The target is the double-stranded RNA-binding domain of ribonuclease 3 from Pseudomonas putida: DPKTRLQEFLQSRSCELPRYEVVDIQGEPHCRTFFVECEVVLLNNKSRGQGVSRRIAEQVAAASALIALGV

The starting binder is a nanobody (VHH): QLQLQESGPGLVKPSETLSLTCTVSGGSVSNSWYAWGWIRQPPGKGLEWIGHISFGRYTKYNPSLENRVTISVDTSKNQFSLKLSSVTAADTAVYYCARGTLTVSGGAYFDVRGQGTLVTVSS

Numbering is sequential along each chain. The site spans the target's strands (V23, F35, V36, E37, R48, G49, Q50) and helices (P2, I56, Q59, V60, A63, S64, I67, A68). At the outset, binder S32 and W33 of CDR1 and T101 of CDR3 meet the strands, while binder F55 and Y58 of CDR2 and V104 of CDR3 meet the helices. All structures and changes in binding described here are computed, not measured. Every mutation is in the binder, and each candidate is built on, and compared with, the best design so far.

The first candidate carries T101->I, replacing a threonine that rests against target Q50. It is predicted to bind better and becomes the best design so far. Isoleucine keeps the same partner, and its larger nonpolar surface probably covers the methylene groups of the glutamine more fully.

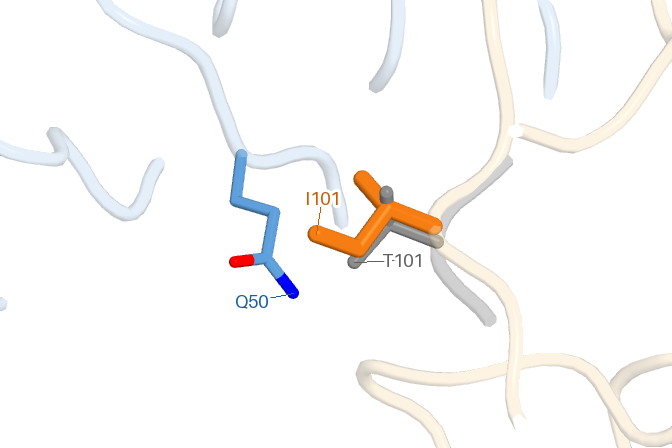
T101->I beside target Q50, with the old side chain in gray, the new one in orange and the target in blue. Here and below, any dashes link polar atoms that lie close in one sampled model; the text goes by what most predictions agree on, which may be fewer bonds.

Next comes Y34->S + Y58->W + V104->L. Binder Y34 grazes target Q50, Y58 lies against target I67 and A68, and V104 meets target Q59. Predicted binding is far weaker. No reliable pose emerges, so the loss cannot be traced to a particular contact or mutation.

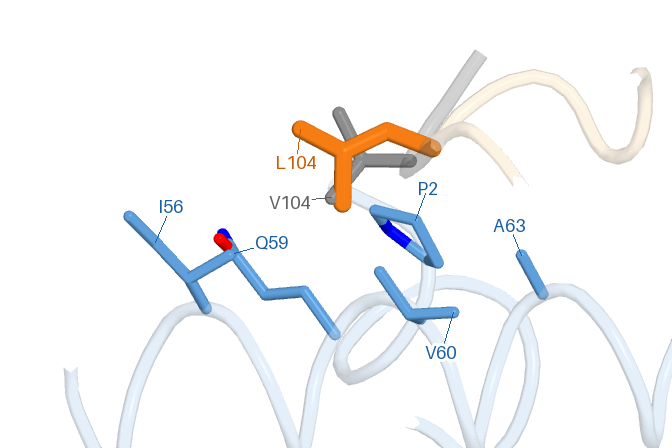
V104->L among target P2, I56, Q59, V60 and A63.

Y58->I alters only the tyrosine that covers target I67 and A68. This candidate is predicted to bind much worse. Isoleucine still reaches both residues, and binder F55 even gains contact with target K46 and S47, so the contacts alone do not explain the result. A flat ring may fit this end of the helix better than a branched chain does.

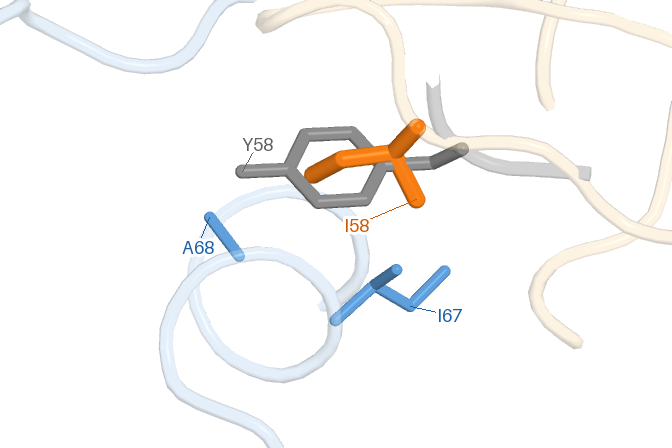
Y58->I with target I67 and A68.

F55->N + Y58->I repeats that substitution and also replaces the phenylalanine lying on target S64. Predicted binding is weaker. Binder I58 again meets target I67 and A68, while N55 only brushes target K46. The loss is smaller than with Y58->I alone, which suggests that the ring at binder position 55 is dispensable, at least in this setting.

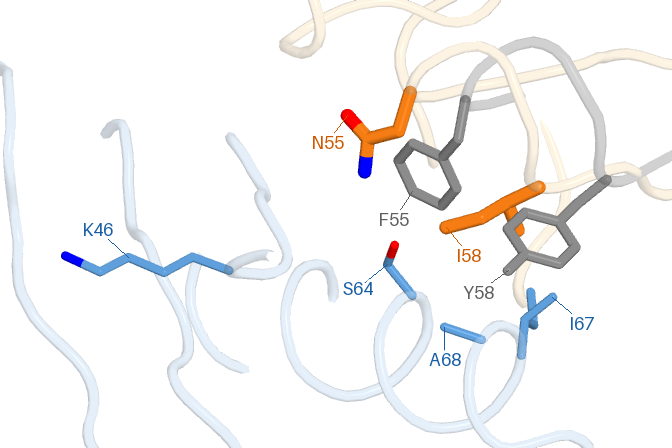
F55->N + Y58->I with target K46, S64, I67 and A68.

S54->D puts a negative charge on a CDR2 position that has no lasting contact with the target. The candidate is predicted to bind worse. The aspartate just reaches target S64, and binder F55 loses its contact with that residue. A carboxylate brought near the interface without a charged partner may cost more in lost hydration than it returns.

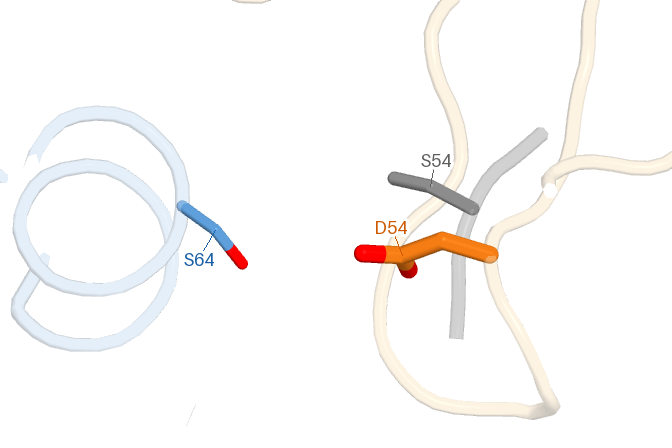
S54->D near target S64.

With I101->N, the isoleucine against target Q50 gives way to a polar residue of similar size. Predicted binding is far weaker. Asparagine nevertheless stays against the glutamine and adds a hydrogen bond to it. The order of isoleucine, then threonine, then asparagine suggests that nonpolar surface matters more here than a hydrogen bond that water could equally supply.

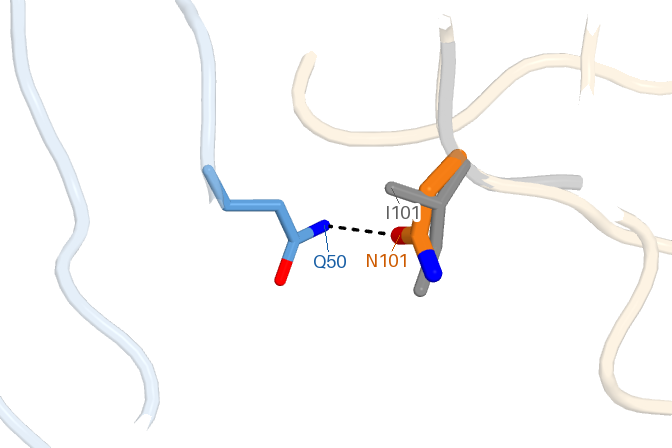
I101->N beside target Q50.

Y34->E + F55->Y + Y58->V changes the aromatic residues that respectively skim target Q50, lie on S64, and cover I67 and A68. The candidate is predicted to bind far worse. Its placement on the target is uncertain. Losing the ring at binder position 58 plausibly contributes, given Y58->I, but the mutations cannot be separated.

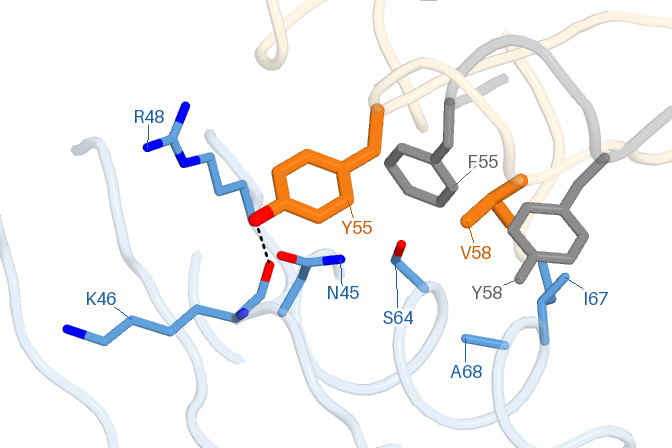
F55->Y + Y58->V with target N45, K46, R48, S64, I67 and A68.

In S54->D + R57->G, neither original residue is in steady contact with the target. Predicted binding is much weaker. As before, binder D54 grazes target S64 and binder F55 leaves it; G57 finds no partner, and binder S32 settles against target R48. Since the loss exceeds that of S54->D alone, the glycine probably adds a cost, perhaps by loosening CDR2 or removing a charge that would offset the aspartate.

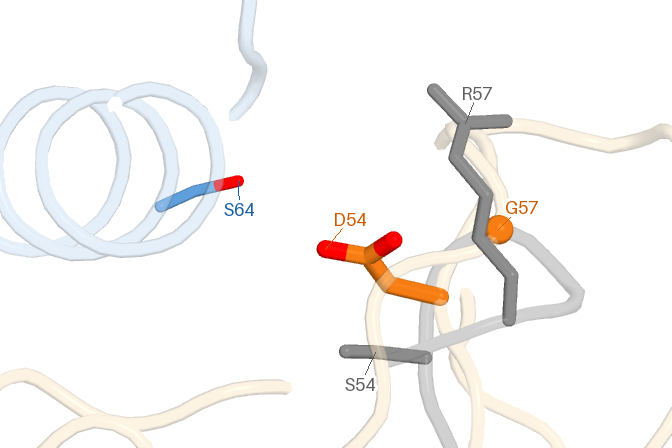
S54->D + R57->G near target S64.

W33->M replaces a tryptophan that spreads across target V23, F35, V36, E37, R48 and G49 and forms a backbone hydrogen bond with Q50. This candidate is predicted to bind far worse, and it has no dependable pose. Target G49, lacking a side chain, probably leaves a flat space on the strands that a broad indole can fill and a thin, flexible methionine cannot.

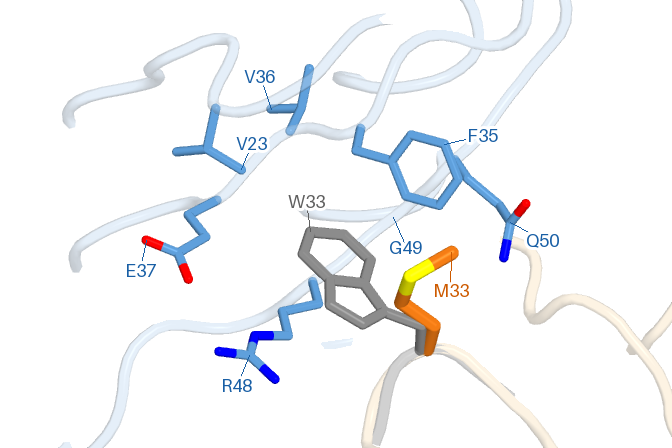
W33->M laid onto the earlier design's pose, with target V23, F35, V36, E37, R48, G49 and Q50.

The next candidate is S32->G + F55->N + A108->V. The serine forms a hydrogen bond with target R48, the phenylalanine rests on target S64, and the alanine has no regular partner. Predicted binding is stronger, and all three mutations are carried forward. Binder G32 only skims target R48, and neither N55 nor V108 holds a steady contact, so new contacts do not account for the gain. A change in loop shape is possible, but no single mutation can take the credit.

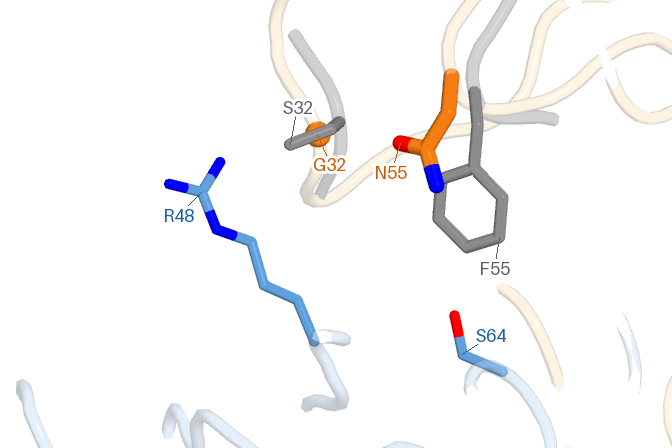
S32->G + F55->N with target R48 and S64.

W33->Q + Y34->Q + G106->M replaces the tryptophan on the target's strands, the tyrosine that grazes target Q50, and a glycine in slight contact with target A63 and I67. The candidate is predicted to bind much worse. It cannot be placed with confidence; judging from W33->M, removal of the indole may be enough to explain this.

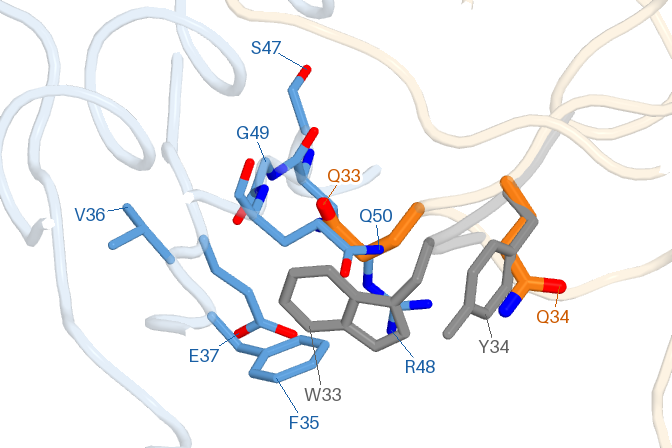
W33->Q + Y34->Q laid onto the earlier design's pose, with target F35, V36, E37, S47, R48, G49 and Q50.

G107->S + Y109->R changes two CDR3 residues that make no persistent contact with the target. This candidate is predicted to bind better and becomes the best design so far. Neither new side chain engages the target, but binder L102 now presses against target V60, S64 and I67. The pair probably acts indirectly, shaping the loop so that the leucine sits on the helix.

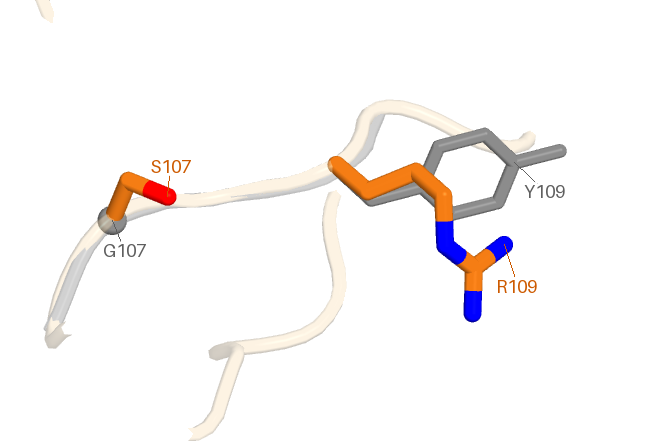
G107->S + Y109->R, with no target residue close enough to be drawn.

W33->F + Y58->N + L102->V shrinks the tryptophan on the strands, the tyrosine on target I67 and A68, and the leucine on target V60, A63, S64 and I67. Predicted binding is far weaker. The phenylalanine keeps the tryptophan's partners except target E37, the asparagine retains only target I67, and the valine only target V60. Binder Y34 and R57 gain contact with target Q50 and N45, respectively, but apparently cannot make up for thinner coverage across the site.

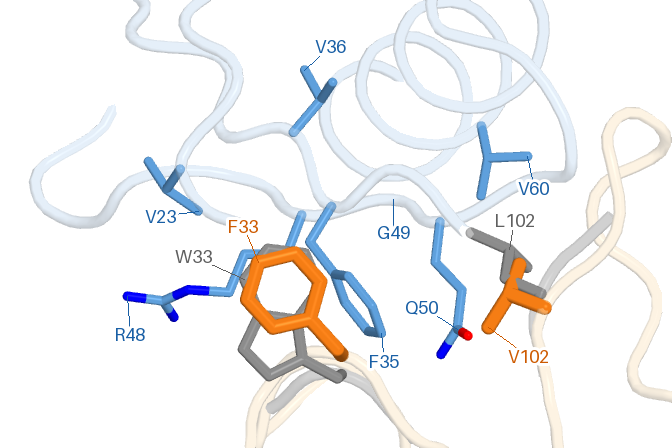
W33->F + L102->V with target V23, F35, V36, R48, G49, Q50 and V60.

W33->Y substitutes another aromatic residue for the tryptophan lying across the target's strands. The candidate is predicted to bind worse. Tyrosine keeps the backbone hydrogen bond with target Q50 and adds a bond to the backbone of V36, but loses V23 and E37. The penalty is milder than for methionine, suggesting that a ring preserves part of the fit while the full breadth of the indole is preferred.

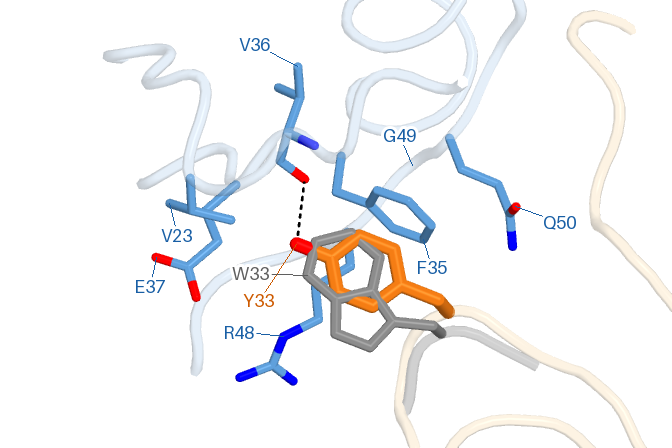
W33->Y with target V23, F35, V36, E37, R48, G49 and Q50.

Y58->M exchanges the ring over target I67 and A68 for an unbranched chain. Predicted binding is weaker. Methionine holds only target A68. Its flexibility may let it adapt better than isoleucine did in an earlier background, though it seems unable to match the tyrosine's coverage.

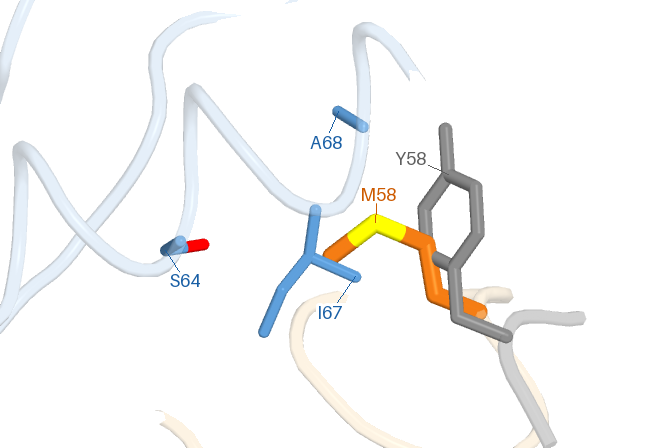
Y58->M with target S64, I67 and A68.

L102->N places an amide where leucine meets target V60, A63, S64 and I67. This candidate is predicted to bind far worse. Asparagine makes only glancing contact with target V60 and S64. Because the two side chains are broadly alike in shape, the likely cause is a polar group facing a largely hydrophobic stretch of helix.

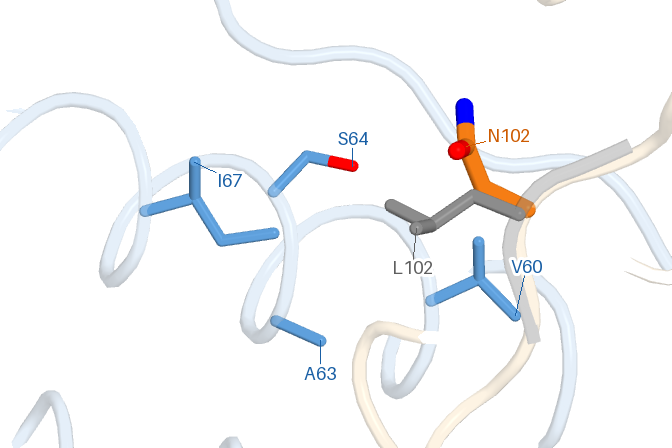
L102->N with target V60, A63, S64 and I67.

Y34->R + Y58->K puts positive charges in place of the tyrosine near target Q50 and the one on target I67 and A68. Predicted binding is much weaker, and no trustworthy pose is found. Lysine is probably a poor partner for those nonpolar residues, although the arginine may share the blame.

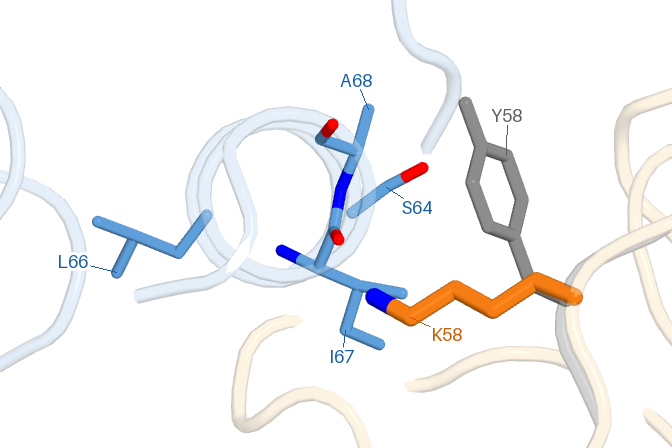
Y58->K laid onto the earlier design's pose, with target S64, L66, I67 and A68.

W33->D + G106->Y replaces the tryptophan on the strands and a glycine that now only brushes target I67. The candidate is predicted to bind far worse. Its bound arrangement is unresolved. A small acid would leave the strands uncovered and lie near target E37, and tyrosine might crowd the helix, but neither effect is isolated.

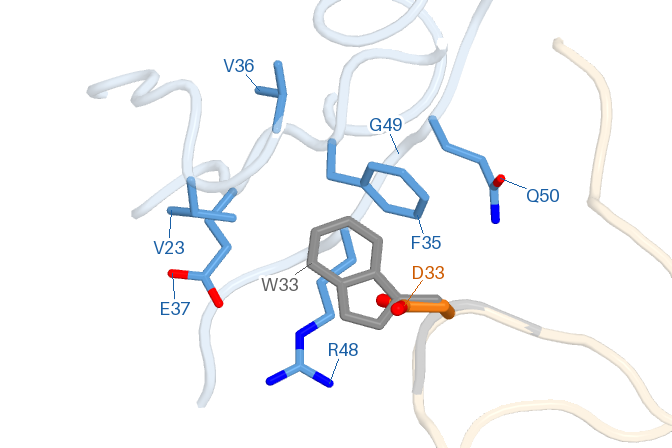
W33->D laid onto the earlier design's pose, with target V23, F35, V36, E37, R48, G49 and Q50.

L102->V shortens the side chain on target V60, A63, S64 and I67 while keeping it nonpolar. Predicted binding is weaker. Valine reaches only target V60, although binder R57 picks up target N45. The loss is smaller than with asparagine, which suggests that this position needs both hydrophobic character and the reach of leucine.

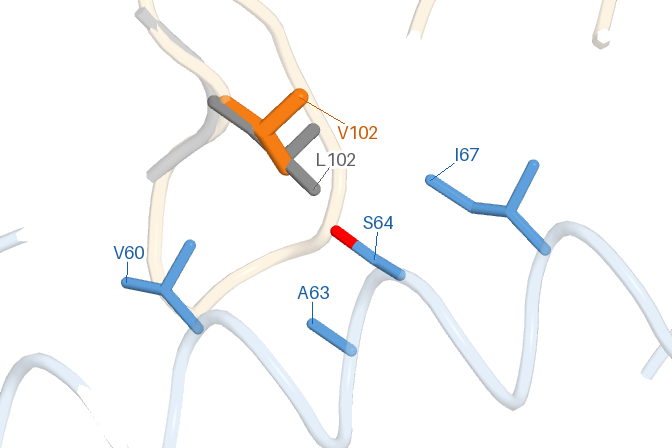
L102->V with target V60, A63, S64 and I67.

The best design overall carries S32->G + F55->N + T101->I + G107->S + A108->V + Y109->R. It is predicted to bind far better than the starting nanobody, and its interface is modelled with confidence.

Its sequence is: QLQLQESGPGLVKPSETLSLTCTVSGGSVSNGWYAWGWIRQPPGKGLEWIGHISNGRYTKYNPSLENRVTISVDTSKNQFSLKLSSVTAADTAVYYCARGILTVSGSVRFDVRGQGTLVTVSS

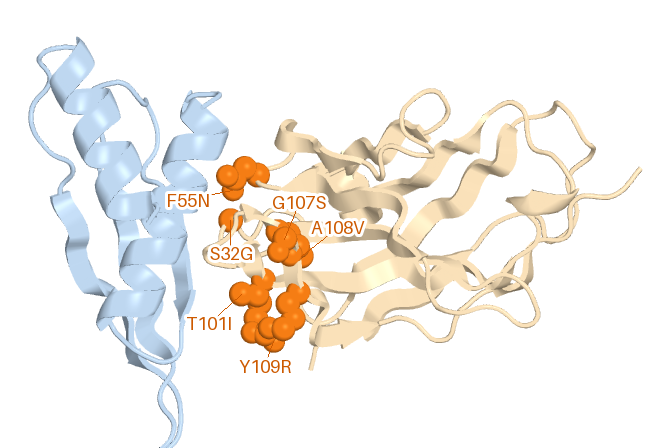
The final complex, with the target in pale blue, the binder in pale orange and the side chains that differ from the start as orange spheres.

For this target, the predictions favor a binder that covers both the strands and the neighboring helix with aromatic and aliphatic side chains. On the strands, they favor tryptophan at binder position 33, lying over target G49 and its surroundings, and a nonpolar isoleucine at 101 against target Q50. On the helix, they favor tyrosine at binder position 58, over target I67 and A68, and leucine at 102, reaching target V60, A63, S64 and I67. Binder V104 completes the interface at target Q59, though it is never varied alone. The starting contacts of binder S32 and F55 appear expendable, and CDR3 residues away from the target may help by positioning the leucine.

The predictions disfavor smaller side chains at binder positions 33, 58 and 102, a polar amide at 101 or 102, and aspartate at 54. They also argue against trading nonpolar coverage for an extra hydrogen bond, an exchange that weakens predicted binding at both binder positions 33 and 101.